A binder for this site has to cover exposed hydrophobic side chains without leaving the polar and charged groups between them unpaired. The target is an FHA domain-containing protein from the BOP clade of grasses, possibly just one domain of it. Its strands present leucine, valine and methionine among histidine, glutamine and tyrosine, while nearby loops carry both positive and negative charges. All structures and binding outcomes here come from computational prediction, and none is an experimental measurement.

Target sequence: HGHPHTMLCGMVMCQYSQIGLEPLYVHRMSHYLFGRERRIADIPTDHPSCSKQHAVLQYRLVEKEQPDGMMSKQVRPYLMDLGSTNGTFINEDRIESHRYYELFERDNIKFGNSSREYVLLHENSTD

Starting design, a 67-residue minibinder: QKLIPIEKKGPPKGAKYYQLGNKIVEVYKLDNDSDKPYLLFIYDPDNDGKFPDSEFISEEEFEKLLQ

Co-folded model of the target and the binder:
């Protein structure tokens, strides 16, 4: 069903299927386009309620304050709705279009009226 | 400055690529009714070059950059 072959390391998104969660490895590119149009989407959503170009997962370099008060630069995943007709939802809350939302492990993502859920997980590489 | 198209080999995805001065610009034309239907990812070599900024611009703004 839309499950790509396994690519190791990095962040993993899982989508629900009849046989369980199927990993989508989202670690090779700086951004991934979600959308109904398979010709242009990096991750096809495959549901008619989704826009052809629906949302983008984008890694951003941001500064974060550490517990000791020092600042560090981290690469963090963000989701942005691209003005979709039926919306993008993080943990059941519709997000604002054209705004970056930081994603955290176990965030649940849905596009449009699709029942397909994407769950962000961190694949821990101890290397 | 002016966007100068870059000829890309390999499979096209839903984007076109341009040179803008010392920057590479990846452009998606969004198929929606927004007044800013062009999404640009701007890769600046002076600013890492790996994690682009993004901008939404209008069709008029994009056409001015092509000229």
């Amino acid at each position: 069903h839309g499950h790509p072959h396994t690519m190791l390391c990095g962040m993993v998104m899982c989508q629900y299927s009849q046989i369980g969660l199927e990993p989508l490895y989202v670690h090779r590119m700086s951004h991934y386009l979600f959308g109904r149009e398979r010709r242009i989407a990096d991750i096809p959503t495959d549901h008619p309620s989704c826009s052809k170009q629906h949302a983008v997962l984008q890694y951003r370099l941001v500064e974060k304050e550490q517990p000791d008060g020092m600042m560090s630069k981290q690469v963090r995943p963000y989701l942005m709705d691209l003005g979709s007709t039926n919306g993008t939802f993080i943990n059941e809350d519709r997000i604002e279009s054209h705004r970056y939302y930081e994603l955290f492990e176990r965030d649940n993502i849905k596009f449009g009226n699709s029942s397909r859920e994407y769950v962000l997980l961190h694949e821990n590489s101890t290397d | 400055q002016k966007l100068i198209p870059i000829e890309k080999k390999g499979p096209p995805k839903g984007a076109k690529y341009y040179q803008l001065g010392n920057k590479i610009v990846e452009v998606y034309k969004l198929d929606n009714d927004s007044d800013k239907p062009y999404l640009l990812f701007i890769y600046d070599p002076d600013n890492d070059g790996k994690f682009p900024d993004s901008e939404f611009i209008s069709e008029e703004e994009f056409e001015k950059l092509l000229q």

In the starting model, the binder's L30, L39 and F56 gather around target L82, with F56 also covering target M80 and H98. Binder F41 rests on target H31 and Q58, and binder F51 lies against target Y59, L61 and V75. Salt bridges join binder D31 to target K52 and binder K13 to target D42. Every mutation is in the binder, and each candidate is made from, and compared with, the best design so far.

The first candidate combines E26A, F51M and P52E, and it ranks about level with the start. In strand 2, A26 loses the glutamate's hydrogen bond to target H31. In the loop, M51 leaves target Y59, L61 and V75 for S30 and Q58, while E52 gives up the backbone hydrogen bond to target Q58. The pose shifts, loosening the hold on target L82 but adding a salt bridge from binder D53 to target R60 and packing of binder F41 on target V56. Gains may offset losses, and the starting design stays.

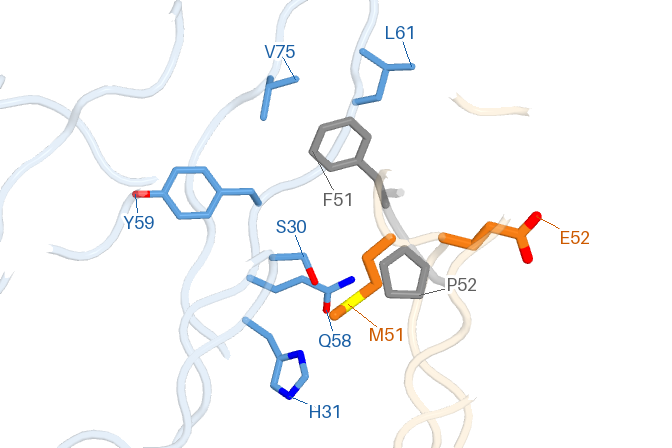
F51M and P52E near target S30, Q58, Y59, L61 and V75, with old side chains gray, new ones orange and target residues blue. Only one of the repeated predictions is pictured each time, with dashes for its possible hydrogen bonds; only those that persist from model to model count as bonds in the text.

With Y43F and D48N, the modelled interaction gets stronger. Removing the hydroxyl at position 43, in strand 3, turns a hydrogen bond to target H31 into packing against it. Loop residue D48 has no steady target contact, whereas N48 packs on target L61, plausibly because a neutral amide is easier than a carboxylate to place beside a leucine. Either mutation could be responsible, and both carry forward in the best design so far.

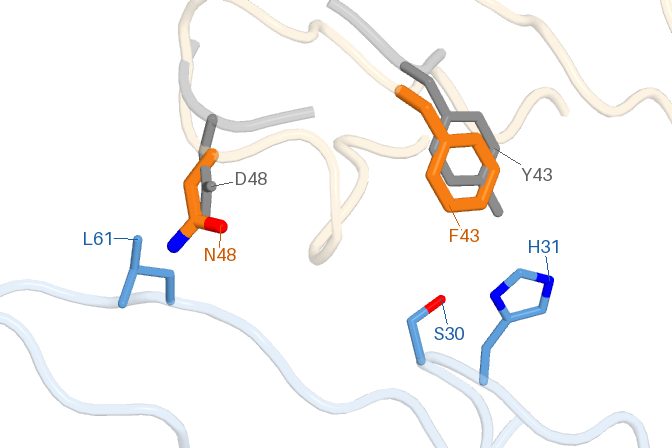
Y43F and D48N with target S30, H31 and L61.

Next come L30Q, L39Y and F51Y, a large predicted loss. The model cannot place the binder reliably, so only the old contacts offer clues. Loop residue L30 and strand 3 residue L39 both pack on target L82, and F51 covers the patch around target L61. Each replacement brings a polar group to a largely hydrophobic contact, which may be costly, though the three effects cannot be separated.

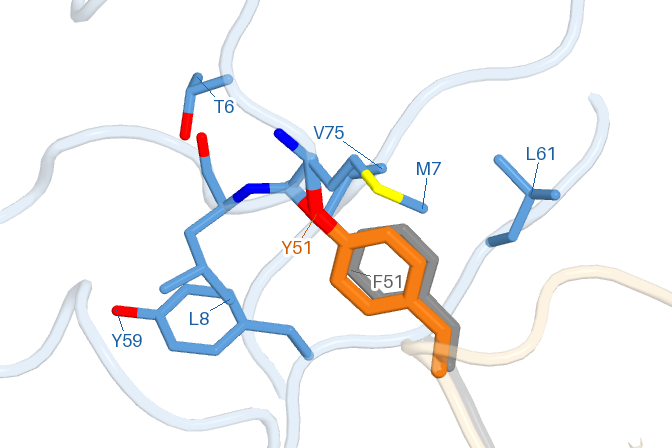
F51Y with target Y59, L61 and V75 among the residues drawn.

D31E, tried alone, ranks lower. This loop position keeps its salt bridge to target K52 and its backbone hydrogen bond to target Q53. Glutamate offers the same charge on a longer, more flexible side chain, but the unchanged contacts do not explain the loss.

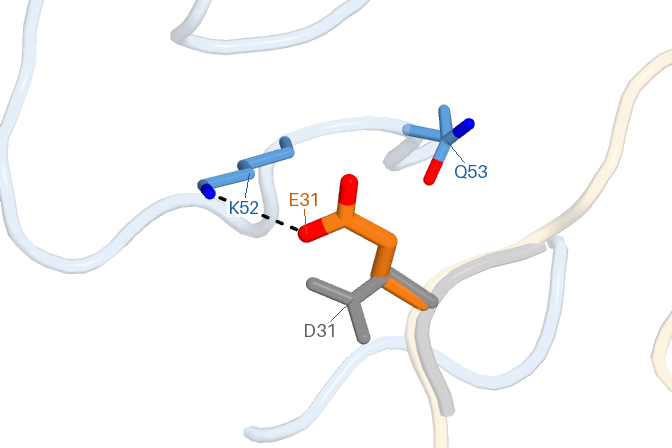
D31E beside target K52 and Q53.

L39F leaves the ranking essentially unchanged. From strand 3, the leucine touches target L82, while the larger phenylalanine also reaches target V56 and M80. There seems to be room for an aromatic ring here, yet the wider coverage brings no predicted benefit, and L39 is retained.

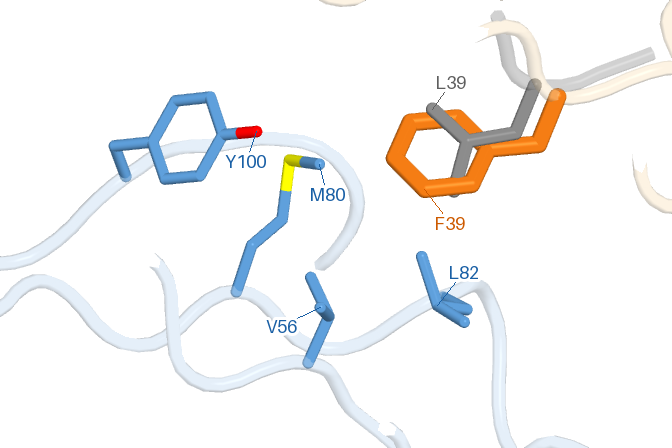
L39F with target V56, M80, L82 and Y100.

The pairing of K13E with L30Y is strongly disfavored by the calculation. In the best design so far, loop residue K13 only grazes target R39, I40 and D42, while L30 fits against target Q53 and L82. One mutation reverses a charge and the other adds a bulky ring. Either might disturb the fit, but no dependable binding geometry emerges to show how.

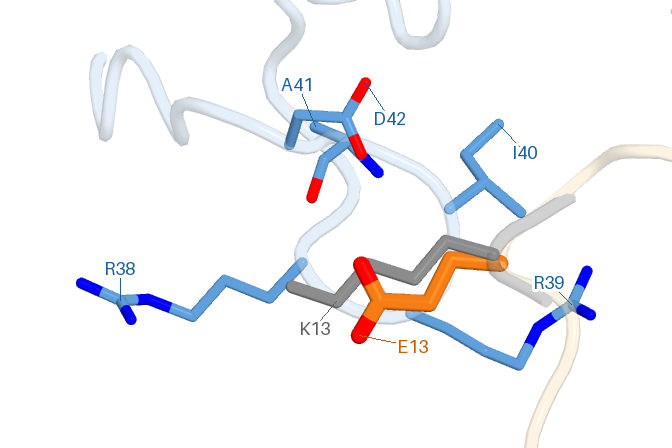
K13E near target R39, I40 and D42, with the variant laid onto the earlier design's pose.

A candidate carrying K29L, F43L and F56D ranks far lower, and its placement on the target is uncertain. K29, in strand 2, binds target Q53 through the backbone, which leucine could in principle still do. F43L removes the ring next to target H31. F56D, in strand 4, puts a carboxylate where a ring covers target M80, L82 and H98. Burying that charge is a plausible cost, although it is not tested separately.

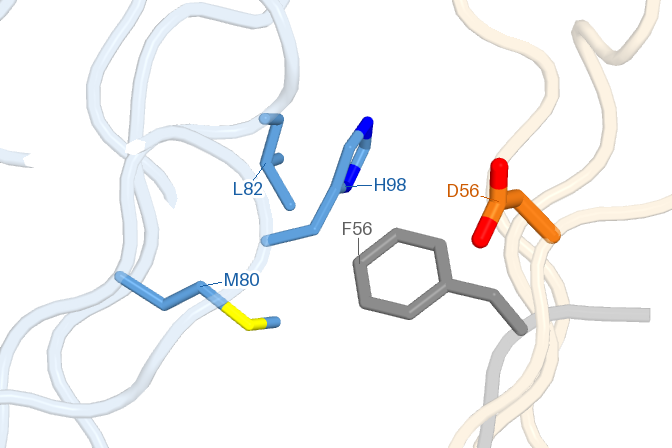
F56D with target M80, L82 and H98.

On its own, K13E is expected to hurt. Where the lysine makes only glancing contact, the glutamate packs against target R39, forms a salt bridge with it and adds a hydrogen bond between the two backbones. These contacts look attractive and do not account for the result. Bringing a negative charge near target D42 is one possible penalty. The drop is smaller than with L30Y included, which suggests that the tyrosine adds harm of its own.

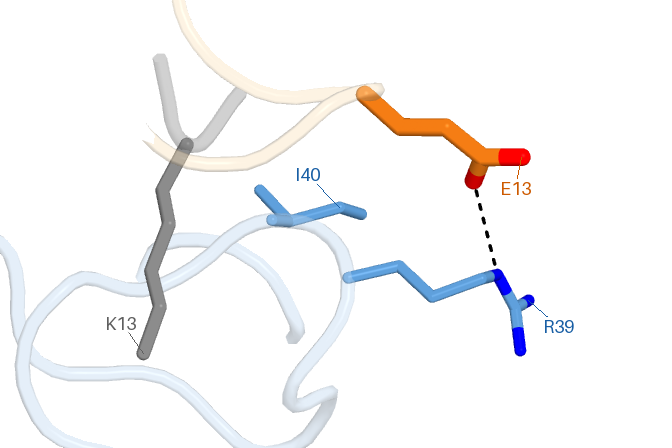
K13E with target R39 and I40, the old binder laid onto the new pose.

When D31Q and L39I are made together, the modelled interaction becomes much weaker, with no trustworthy pose. Glutamine lacks the charge that pairs position 31 with target K52. Isoleucine remains hydrophobic but branches closer to the backbone, which could alter how position 39 meets target L82. Since both acids tried at 31 hold the salt bridge, the missing charge is a reasonable suspect, though an unproven one.

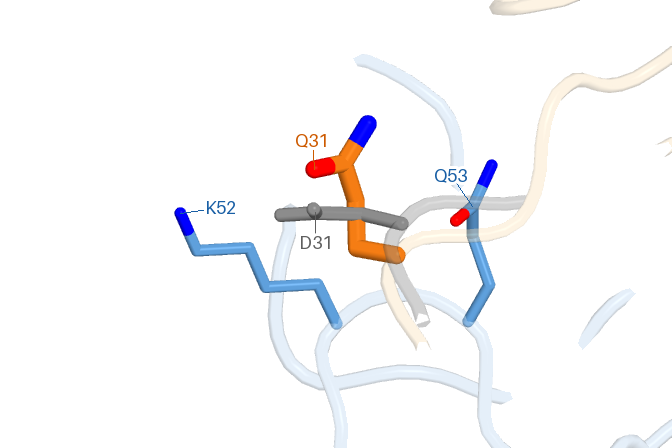
D31Q beside target K52 and Q53.

F43L, F51L and F56V together produce a steep predicted loss. All three trade a phenylalanine for a smaller aliphatic side chain, at the contacts with target H31, the L61 patch and the M80 patch respectively. The model settles on no clear arrangement. Hydrophobic character alone appears insufficient, and at least one of these positions may need the reach or flat face of a ring.

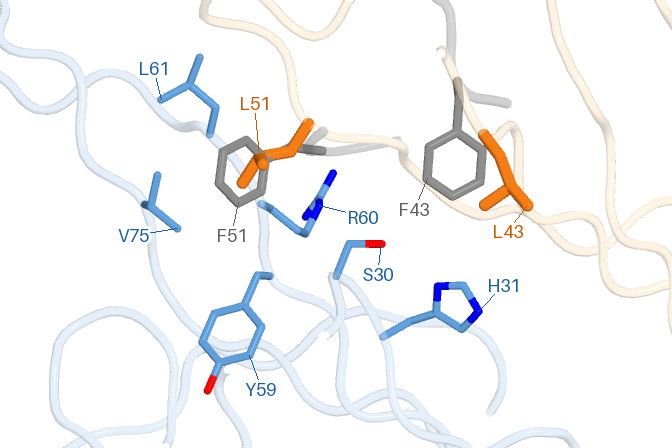
F51L and F43L with target S30, H31, Y59, L61 and V75.

The single mutation P52Y ranks far below the best design so far and leaves the binding mode unresolved. P52 packs on target S30 and makes a backbone hydrogen bond to target Q58, directly after F51 in the loop. Tyrosine both releases the backbone restraint of proline and adds considerable bulk. The first candidate accommodates E52 with other mutations and a shifted pose, so proline may not be indispensable, and the large ring could be part of the trouble.

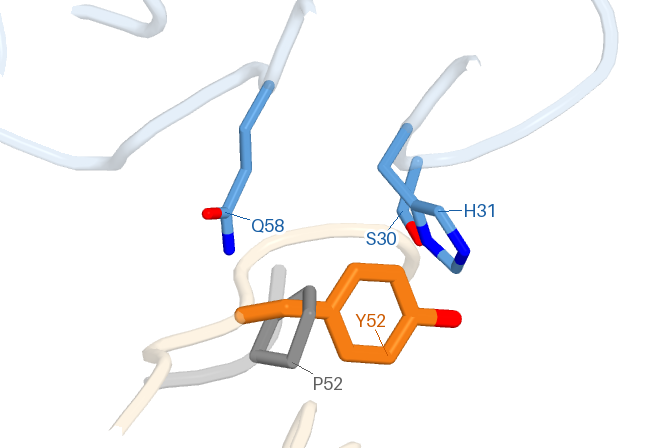
P52Y with target S30, H31 and Q58.

Combining K13R, P52E and F56I is also heavily disfavored. R13 keeps the positive charge at a marginal contact, E52 replaces the proline beside target S30 and Q58, and I56 removes the ring over target M80, L82 and H98. Without a reliable model of the complex, the cause stays open, although this again pairs loss of F56 with a large predicted decline.

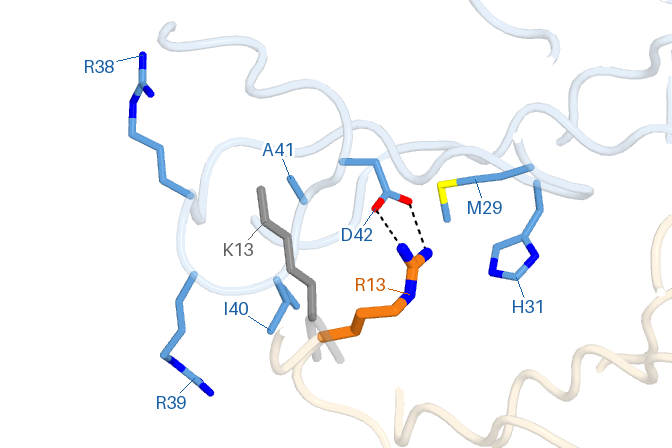
K13R near target H31, R39, I40 and D42.

For K13G, F51R and P52A, the calculation gives a much lower rank and no convincing placement. Glycine removes the side chain near target D42, arginine brings charge to the patch of target Y59, L61 and V75, and alanine relaxes the neighboring backbone. A less ordered loop presenting a charge to a nonpolar surface would fit this outcome, but no single mutation can be blamed.

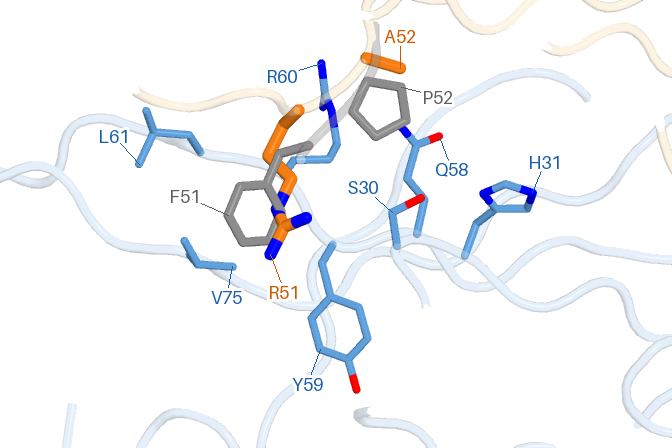
F51R and P52A with target Q58, Y59, R60, L61 and V75.

S54V yields a predicted gain. In strand 4, the serine hydrogen-bonds to target Y100, whereas the valine only brushes target Q58 and Y100. Elsewhere, binder D31 gains packing on target K52 and binder F41 loses contact with target Q58. These changes do not clearly explain the gain; valine's preference for strands may help steady the binder. V54 joins F43 and N48 in the best design so far.

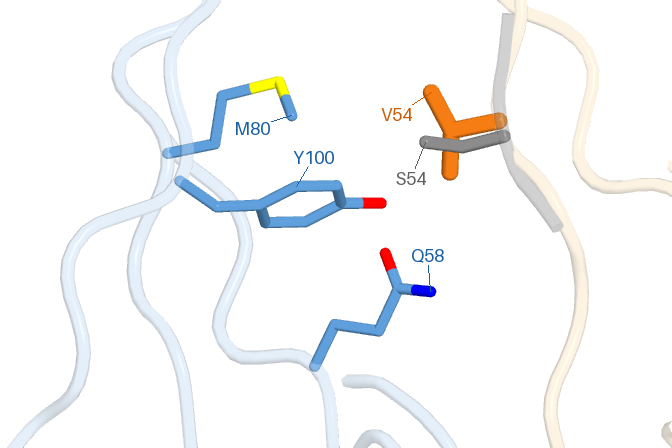
S54V with target Q58, M80 and Y100.

With L30F and F51Y, predicted binding weakens sharply and the pose becomes uncertain. F30 enlarges the side chain against target Q53 and L82, and Y51 adds a hydroxyl at the patch around target L61. Every candidate that replaces L30, whether with glutamine, tyrosine or phenylalanine, ranks far lower, as do both that contain Y51. Neither position is changed alone, so these patterns are only suggestive.

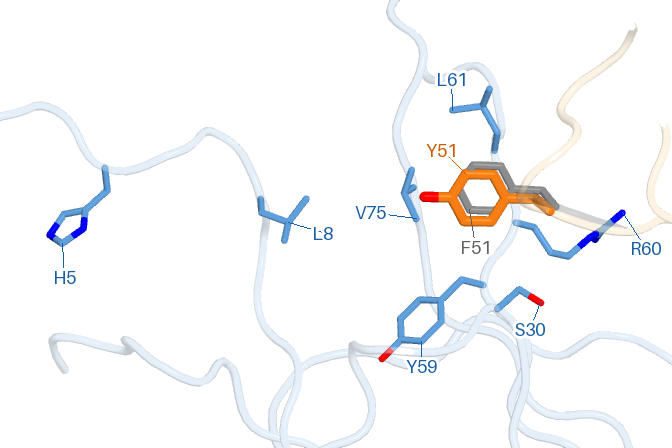
F51Y with target Y59, R60, L61 and V75 among the residues drawn.

The next candidate, with P12K, D31E and the reversion V54S, ranks higher. Loop residue P12 has no lasting target contact, but K12 packs on target M29 and D42, hydrogen-bonds to the backbone of target H31 and forms a salt bridge with D42, which binder K13 relinquishes. Lysine suits such a spot, offering a hydrocarbon stem and a charged hydrogen-bond donor at its tip. E31 keeps the links to target K52 and Q53, and S54 regains its hydrogen bond to target Y100. Binder N32 also bonds to the backbone of target L82, and binder F41 returns to target Q58.

In earlier comparisons E31 ranks below D31 and S54 below V54, so K12 is the likeliest source of the gain, though it is not isolated. All three mutations carry forward in the best design so far.

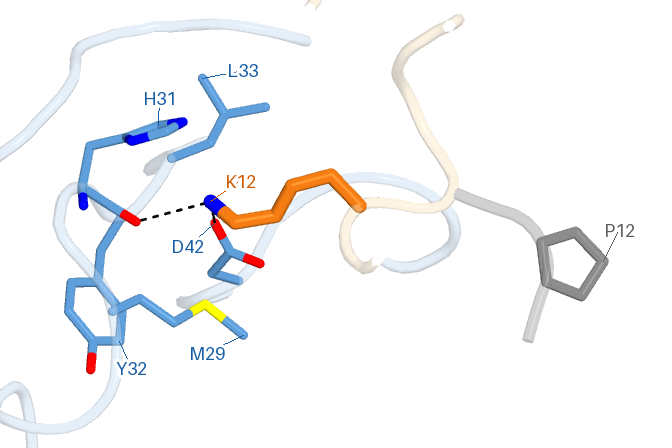
P12K with target M29, H31 and D42, the old binder laid onto the new pose.

K12R, E31D and F43Y together weaken the modelled interaction. R12 preserves the contact with target M29, the bond to the backbone of target H31 and the salt bridge to target D42, and it adds packing and hydrogen bonding with H31. D31 keeps the same partners as E31, and position 43 now only skims target S30 and H31 with either ring. The contacts offer no clear reason for the decline, and the candidate is set aside.

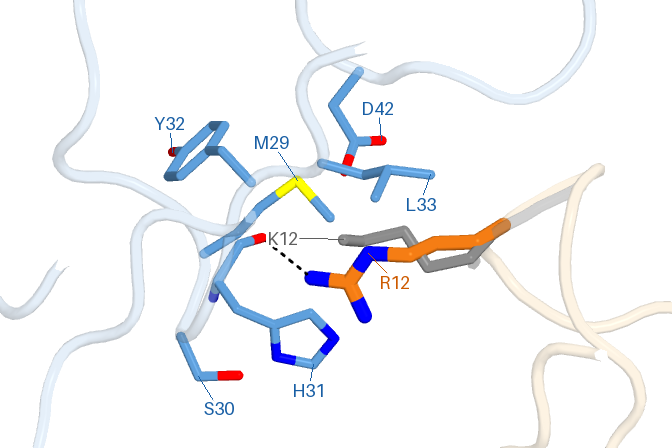
K12R with target M29, H31 and D42.

A large predicted loss follows from K12F, N32S and S54E. F12 packs on target M29 and H31 but cannot supply the lysine's salt bridge or hydrogen bond. The shorter S32, in a loop, no longer holds the backbone of target L82. E54 exchanges the hydrogen bond to target Y100 for packing on it and a salt bridge to target R60. Binder P11 and K13 pick up contacts, while binder L39 leaves target L82 and binder P52 loses its bond to target Q58. The lost polar anchors probably outweigh the additions.

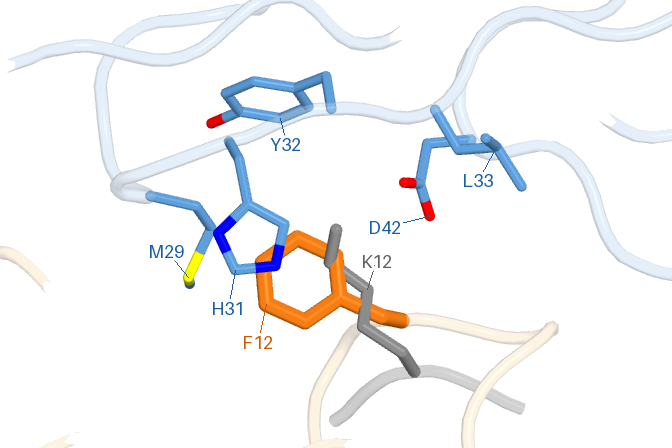
K12F with target M29, H31, L33 and D42.

The best design overall is the candidate made with P12K, D31E and V54S. It differs from the start by P12K, D31E, Y43F and D48N, ranks far above it, and has a confidently predicted interface.

Final sequence: QKLIPIEKKGPKKGAKYYQLGNKIVEVYKLENDSDKPYLLFIFDPDNNGKFPDSEFISEEEFEKLLQ

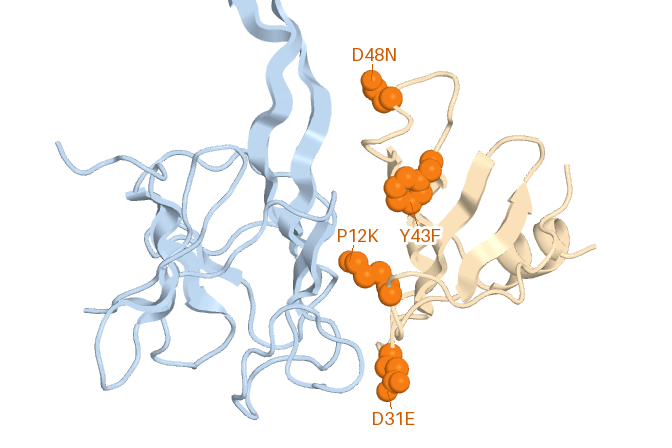
The whole final complex, with the target pale blue, the binder pale orange and side chains that differ from the start as orange spheres.

The predictions favor a binder that covers two largely hydrophobic patches on this target. Binder L30, L39 and F56 surround target L82, with F56 extending to M80 and H98, while binder F51 covers target Y59, L61 and V75 with neutral N48 alongside. Between them, binder F41 packs on target H31, V56 and Q58, and binder Y28 adds a contact with target L33. Position 39 accepts leucine or phenylalanine. The calculations lean toward leucine at 30 and phenylalanine at 43, 51 and 56, although that evidence comes from combined mutations.

Around these patches, the favored design has lysine at 12 to reach target D42 and the H31 backbone, an acid at 31 for target K52, and proline at 52 beside target Q58. Binder E26 and N32 hydrogen-bond to target H31 and the L82 backbone, and the backbone at binder positions 29 and 31 holds target Q53. Position 54 can be serine or valine, with valine ranking higher in the one direct comparison.

The predictions argue against glutamate at 13 and tyrosine at 52, each disfavored on its own, and more tentatively against charge in the hydrophobic patches or shrinking several aromatic side chains at once. Extra contacts alone are no reason to expect stronger binding, as L39F and K13E both show.